Researcher: The target is bacterial holo-[acyl-carrier-protein] synthase: MVKGIGVDIIEIERIQKAINQYGDNFLNKVFTEKEIAYCTRRKKIGIHEFAVRFSAKEAYSKAIGVGILGLGRGKQGIKWKDVEVGNDSLGKPFLIFKGKILKKAQLSLSHSRDYAIASVYVEK

The starting minibinder is: DKVYEKDGMKIVVSKPKLVEVDGKRYIVAVVHIIDPNGRRLVIVVIVYLFEENGKPKLTLFIFFYRLKDGKLILLASNATLSR

Here is the predicted structure of the unmutated complex.
Amino acid sequence: MVKGIGVDIIEIERIQKAINQYGDNFLNKVFTEKEIAYCTRRKKIGIHEFAVRFSAKEAYSKAIGVGILGLGRGKQGIKWKDVEVGNDSLGKPFLIFKGKILKKAQLSLSHSRDYAIASVYVEK
Amino acid sequence: DKVYEKDGMKIVVSKPKLVEVDGKRYIVAVVHIIDPNGRRLVIVVIVYLFEENGKPKLTLFIFFYRLKDGKLILLASNATLSR
């Protein structure tokens, strides 16, 4: 049984501005240590990697019909850092919720120059 | 259809539809977006339903387009489909 499908889009510039303005305060509020390590593992900070992960958390919250607490978003729901994007050995992204891999959820990520997009499909 | 606004974008999300093509089953949802600059964007989400070793499986695809002058221009996707 399908629980839901969530889709999200965000301007990559919005993520860039948040990092420029708030730095580690923004990053540590939204992303797990593993996500930050992944997005900063290369010489250049992976702004688009942060953006798709931000969008993935939004898409998941939409797929299950709740909001995300914090950053002036949602009054009830799940926390930003409760939702984590991992990558398998082939680089395929997958969702983790409160430390547990979501085997009944599928995640798709992509971006253009200007936008990050994510979709999440959740099974019952 | 669901309609909402986010970050200066106007967003319309279609109801998912089951589609069958050549014996293959898909769930398709379309998202229409007008960004803050008036550009028209389209996201197509496809759930491909199949069996592997007798077990039901699915794969999730996402395609992101700009709609300009009546044409869809692919901006991004998570996978390459047969053309």
């Amino acid at each position: 049984m399908v629980k839901g499908i969530g889709v999200d889009i965000i301007e990559i510039e919005r993520i860039q501005k948040a990092i420029n303005q708030y730095g580690d305060n923004f990053l540590n509020k939204v992303f797990t240590e593993k996500e930050i390590a992944y997005c900063t593992r290369r010489k250049k900070i992976g702004i688009h990697e942060f953006a798709v992960r931000f969008s993935a958390k939004e898409a998941y919250s939409k797929a299950i019909g709740v909001g995300i607490l914090g950053l002036g978003r949602g009054k009830q729901g799940i926390k930003w850092k409760d939702v984590e994007v991992g990558n398998d050995s082939l680089g395929k992204p997958f969702l983790i919720f409160k430390g547990k891999i979501l085997k009944k959820a599928q995640l798709s990520l992509s971006h253009s120059r200007d936008y990050a997009i994510a979709s999440v499909y959740v099974e019952k | 259809d669901k309609v909402y606004e986010k970050d200066g974008m106007k967003i319309v999300v279609s109801k998912p539809k089951l589609v069958e093509v050549d014996g293959k089953r898909y769930i398709v949802a379309v998202v229409h977006i007008i960004d803050p600059n008036g550009r028209r964007l389209v996201i197509v989400v496809i759930v491909y339903l199949f069996e592997e070793n007798g077990k039901p499986k699915l794969t999730l695809f996402i395609f992101f387009y700009r709609l300009k002058d009546g044409k869809l221009i692919l901006l991004a996707s998570n996978a390459t489909l047969s053309r």

Modeller: All structures and changes in binding here are computed, not measured.

Researcher: What is the binder swap L60F predicted to do to binding?

Modeller: It weakens it greatly. L60, on strand 6, nestles against the target's Q106 to S108 and S119 to Y121. The mutant has no reliable pose, so I can only infer that the ring fits poorly.

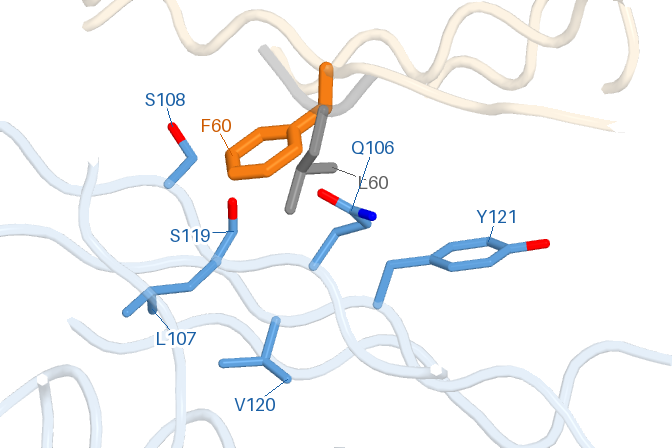
L60F laid onto the earlier pose, with the old side chain gray, the new one orange, and target Q106 to S108 and S119 to Y121 blue. Only one of the repeated predictions is pictured each time, with dashes for its possible hydrogen bonds; the discussion ignores those that don't recur across predictions.

Researcher: True or false: V47M boosts predicted affinity.

Modeller: False; it falls sharply. Valine on strand 5 rests against target Y121. The longer methionine may not fit, though the mutant cannot be placed with confidence.

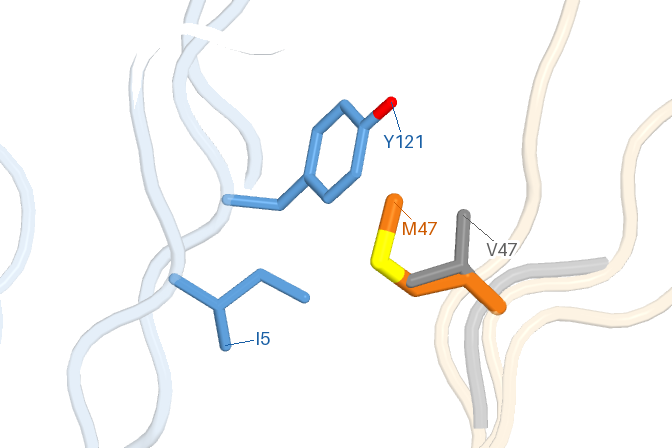
V47M laid onto the earlier pose, with target I5 and Y121.

Researcher: Does P36T leave modelled binding intact?

Modeller: Yes, and improves it greatly, making this mutant the current lead. The loop proline only grazes target E11 and Y115. Threonine lies against E11 and hydrogen-bonds to it through both backbone and side chain, probably anchoring the loop.

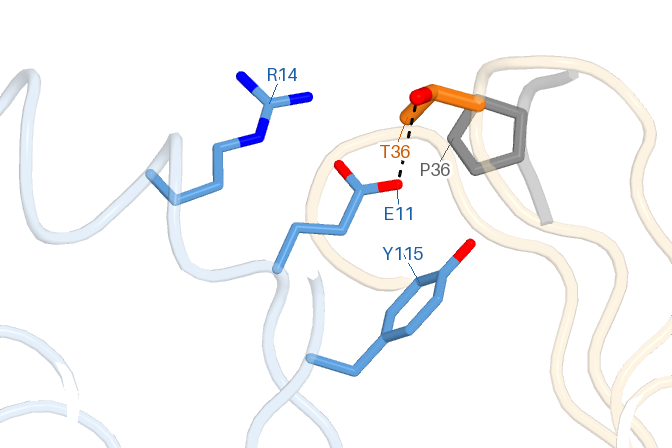
P36T with target E11, R14 and Y115.

Researcher: Is F64Y predicted to be affinity-enhancing, affinity-reducing or neutral?

Modeller: Strongly affinity-reducing. F64, on strand 6, meets target I9, Y115 and I117. Tyrosine yields no dependable pose; perhaps its hydroxyl adds unwelcome length and polarity at this hydrophobic patch.

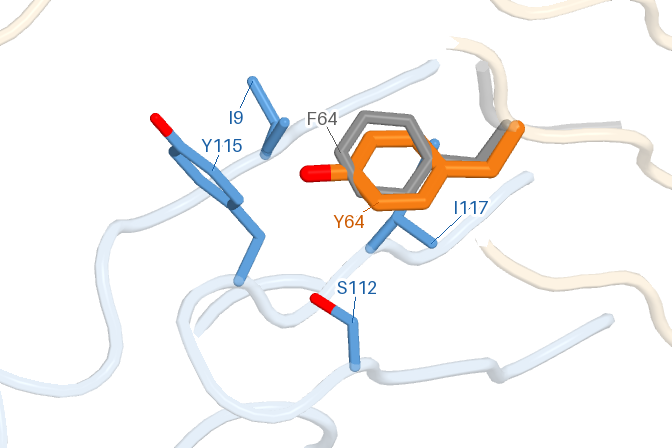
F64Y with target I9, S112, Y115 and I117.

Researcher: Up, down or flat: where does L58S take computed binding?

Modeller: Flat, so leucine stays. It sits on strand 6 against target Q106, Y121 and E123, which serine hardly reaches. That packing may be dispensable, or offset by a new backbone hydrogen bond from binder S82 to target Q106.

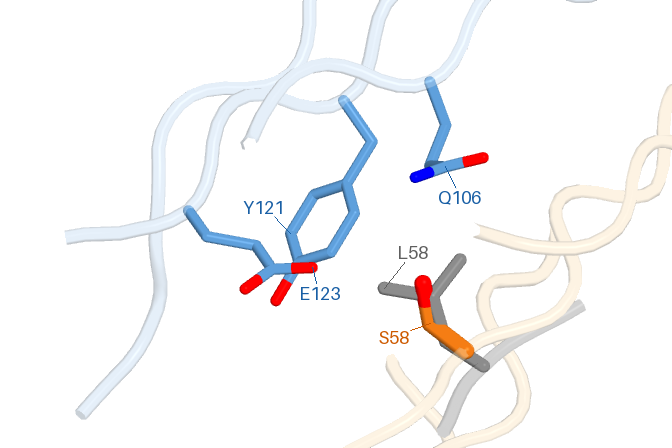
L58S with target Q106, Y121 and E123.

Researcher: Does L60F, now on the current lead, reduce predicted affinity?

Modeller: Yes, severely. Leucine contacts target Q106 to S108 and Y121, while phenylalanine again leaves the pose uncertain, even with T36 in the binder.

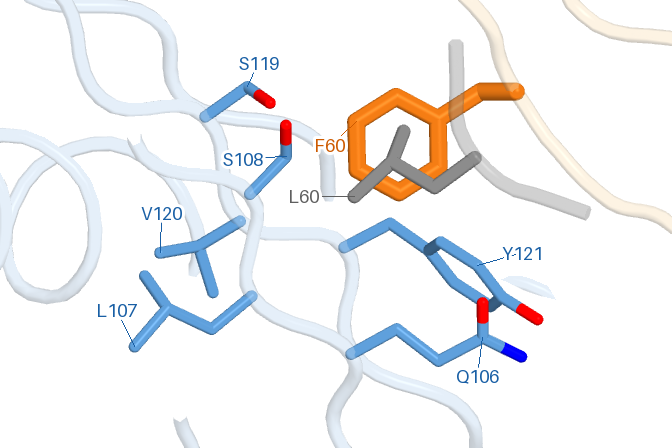
L60F with target Q106 to S108 and S119 to Y121.

Researcher: What do V13E and L81T together do to modelled binding?

Modeller: They strengthen it, and both join the current lead. On strand 2, valine has no lasting contact, whereas glutamate forms a salt bridge with target K62. Position 81, on strand 7, keeps its backbone hydrogen bond to target K92. The bridge is a plausible contributor, but neither swap is tested alone.

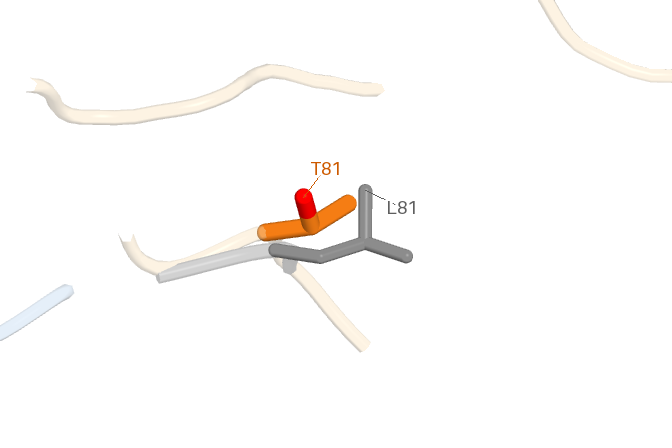
L81T, with no target residue near enough to draw.

Researcher: True or false: R83N raises expected affinity.

Modeller: False; it stays level, and arginine remains. This terminal residue goes from brushing target Q106 to brushing K92, so little seems to depend on it.

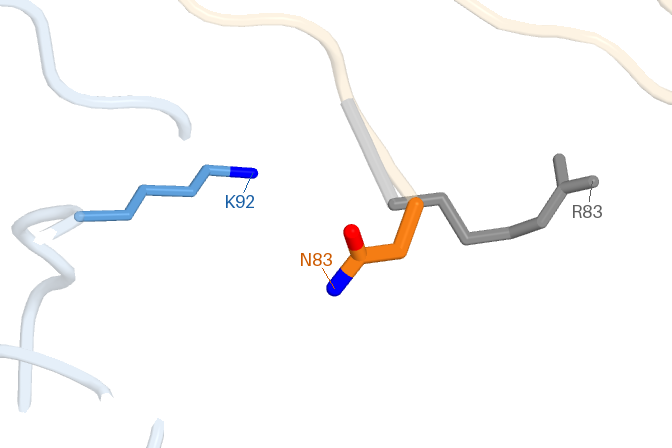
R83N with target K92.

Researcher: Does D35E leave predicted binding intact?

Modeller: No, it impairs it. Aspartate on strand 4, though near the target's like-charged E11, touches and hydrogen-bonds to Y115. The longer glutamate holds no steady contact. Binder N37 gains a hydrogen bond to target E11, but binder E13 loses its bridge to target K62.

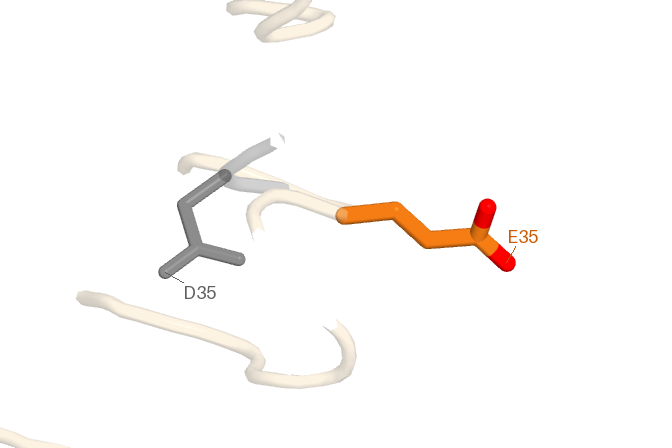
D35E, with the old binder laid onto the new pose and no target residue near enough to draw.

Researcher: How would you classify K6L by predicted affinity?

Modeller: Strongly affinity-reducing. Lysine on strand 1 forms salt bridges with target D8 and E58 and hydrogen-bonds to the backbone of I9. Leucine merely leans on target R73. Removing the repulsion from R73 apparently cannot repay those losses.

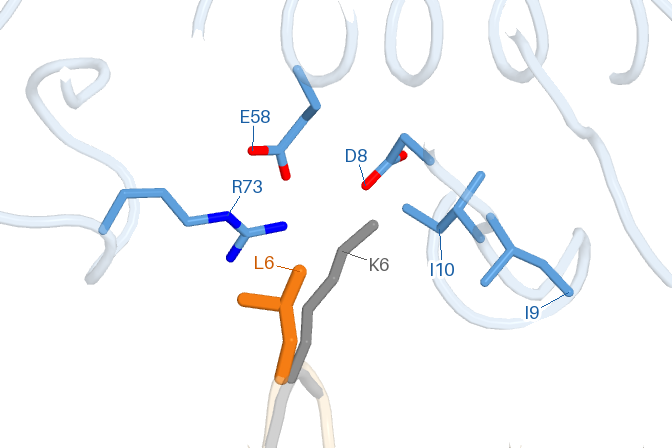
K6L with target D8, I9, I10, E58 and R73.

Researcher: Up, down or flat: how does computed binding respond to L58A with N78G?

Modeller: Far down. Alanine keeps target Y121 but loses Q106 and E123. Glycine, on strand 7, gives up asparagine's hydrogen bond to the backbone of target L109 and may loosen the strand. The tolerance of L58S casts suspicion on N78G, without isolating it.

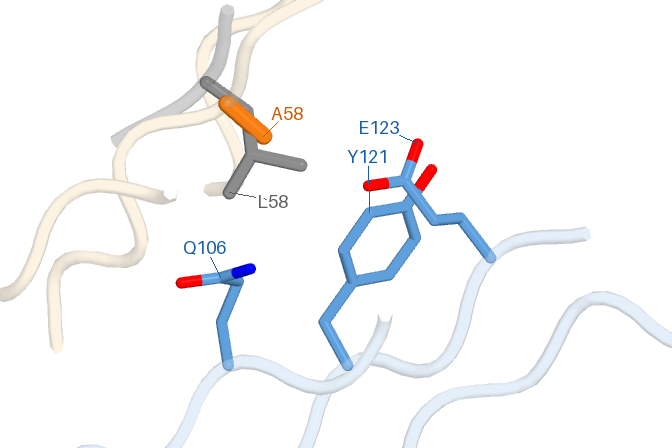
L58A with target Q106, Y121 and E123.

Researcher: Does L60I reduce modelled affinity?

Modeller: Yes, greatly. Isoleucine retains target Q106, S108 and Y121 but loses L107, S119 and V120. It is leucine's size but branches nearer the backbone, suggesting that shape matters here.

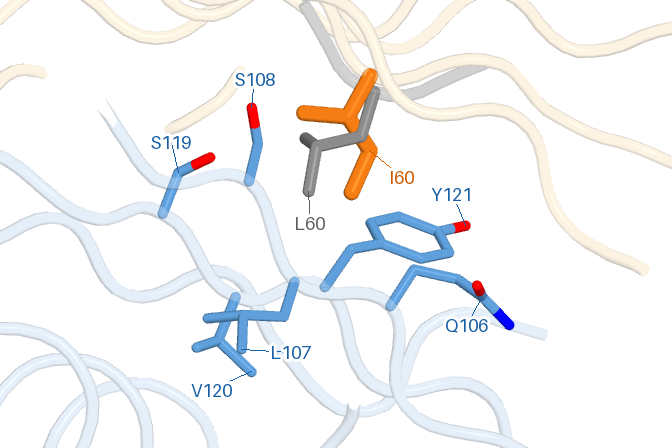
L60I with target Q106 to S108 and S119 to Y121.

Researcher: What does T36S do to predicted binding?

Modeller: Nothing notable, and threonine stays. Serine loses the packing against target E11 but preserves the backbone and side-chain hydrogen bonds, so those seem to matter more than threonine's methyl group.

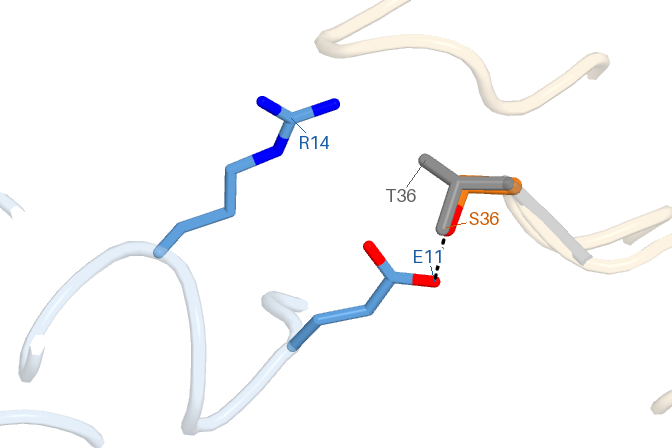
T36S with target E11 and R14.

Researcher: True or false: E13W boosts computed affinity.

Modeller: False; it drops steeply. Tryptophan trades the salt bridge with target K62 for contact with I5 and V7. The extra hydrophobic surface appears a poor substitute for charge pairing, and its bulk may also cost something.

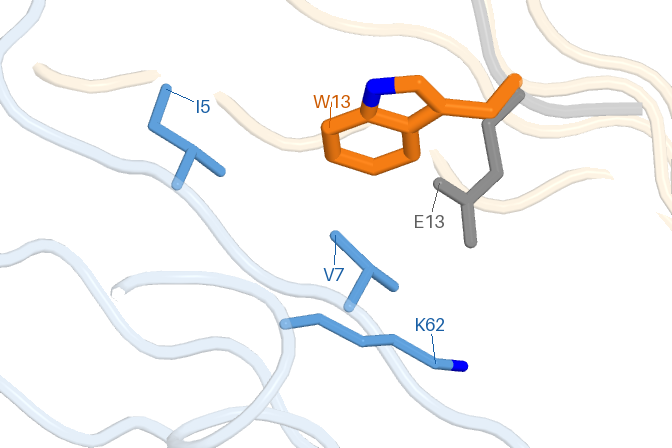
E13W with target I5, V7 and K62.

Researcher: Is I62W expected to leave binding intact?

Modeller: No, it impairs it badly. Isoleucine on strand 6 lies along target I117, A118 and S119. Tryptophan keeps I117, reaches S110 and hydrogen-bonds to S119, but loses A118. Binder D7 also loses its bridge to target R73, so the large ring may shift the whole binder.

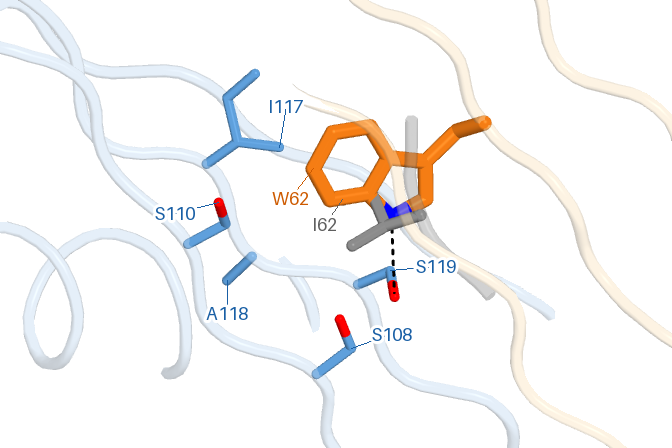
I62W with target S108, S110 and I117 to S119.

Researcher: Classify F64L: is it predicted to enhance affinity, reduce it or be neutral?

Modeller: It enhances it, and enters the current lead. Leucine gives up target I9 but keeps Y115 and I117. Binder I62, A76 and N78 gain packing against target S108, H111 and L109, respectively, suggesting that the smaller side chain lets its neighbours settle closer.

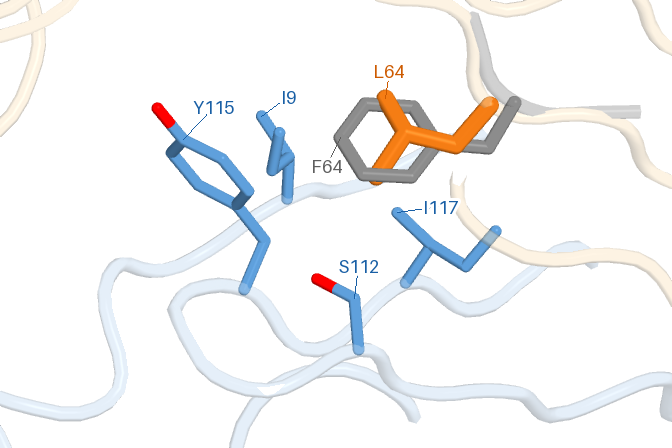
F64L with target I9, S112, Y115 and I117.

Researcher: Up, down or flat: how does L58S affect the current lead's modelled binding?

Modeller: Flat, and leucine is kept. Serine replaces the packing against target Q106, Y121 and E123 with a hydrogen bond to Q106. Binder L49 now meets target Y121, possibly compensating.

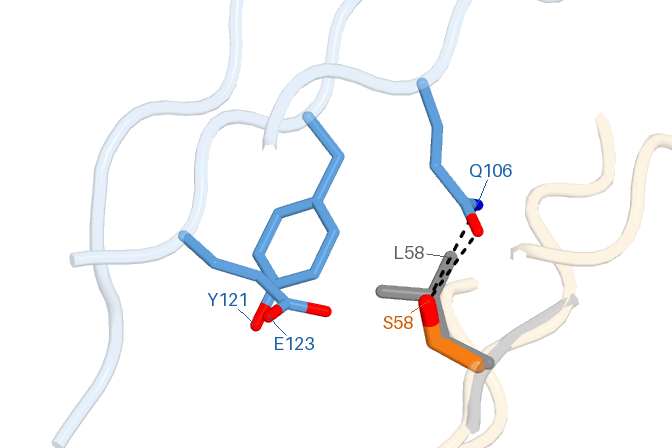
L58S with target Q106, Y121 and E123.

Researcher: Does D35R reduce predicted affinity?

Modeller: Yes, it does. Arginine keeps the contacts with target Y115 and turns repulsion from E11 into a salt bridge, so the local contacts don't explain the result. Farther away, binder D7 loses its bridge to target R73, which may contribute.

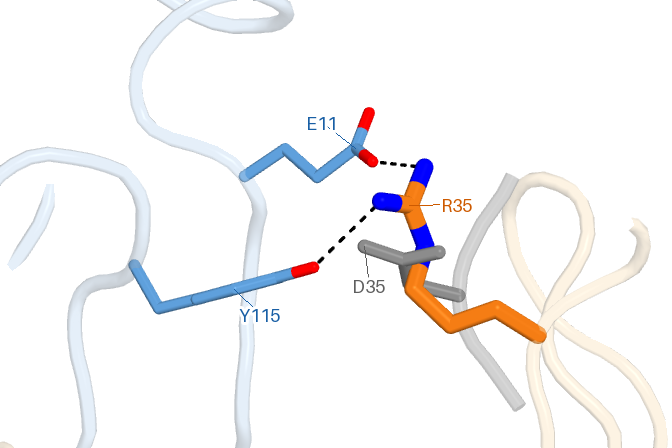
D35R with target E11 and Y115.

Researcher: What do Y4H and I43R together do to computed binding?

Modeller: They weaken it greatly. Histidine on strand 1 loses tyrosine's hydrogen bond to target K62. On strand 5, isoleucine covers target V7, I9 and I117, while arginine keeps only V7 and brings charge to a hydrophobic patch. Binder E13 also loses its salt bridge. Either swap, or both, could be responsible.

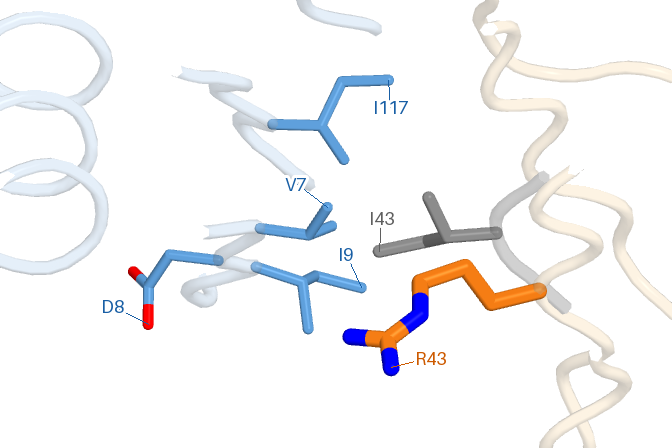
I43R with target V7, D8, I9 and I117.

Researcher: Which design is best overall?

Modeller: The one carrying V13E, P36T, F64L and L81T, which has a confidently modelled interface and is predicted to bind far better than the start: DKVYEKDGMKIVESKPKLVEVDGKRYIVAVVHIIDTNGRRLVIVVIVYLFEENGKPKLTLFIFLYRLKDGKLILLASNATTSR

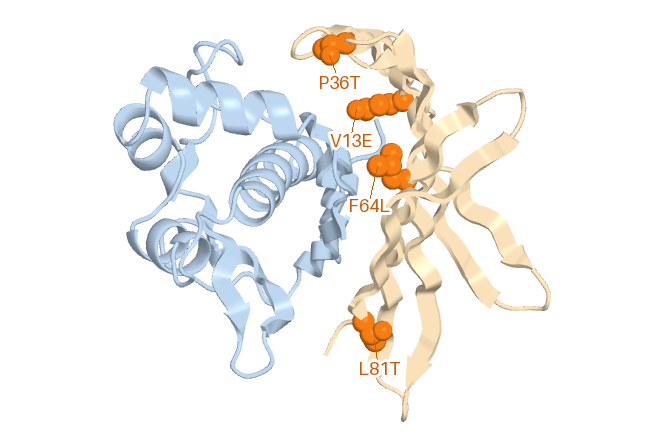
The final complex, with the target pale blue, the binder pale orange and side chains that differ from the start as orange spheres.

Researcher: What does this target want from a binder?

Modeller: The predictions favor closely fitted, modestly sized hydrophobic side chains against the target's strands: valine at binder position 47, leucine at 60, isoleucine at 62 and leucine at 64. Every enlargement tried at those positions fares much worse, as does merely moving the branch at 60.

Around that core, they favor specific polar partners: binder K6 for target D8 and E58, a small hydroxyl-bearing residue at 36 for target E11, aspartate at 35 beside target Y115, and probably glutamate at 13 for target K62. Binder Y4, I43 and N78 look worth keeping, though the evidence comes from paired swaps. Positions 58 and 83 tolerate the polar replacements tried.

The predictions argue against adding bulk to the core, trading salt bridges for hydrophobic contact, or assuming that a new charge pair helps without checking the rest of the interface.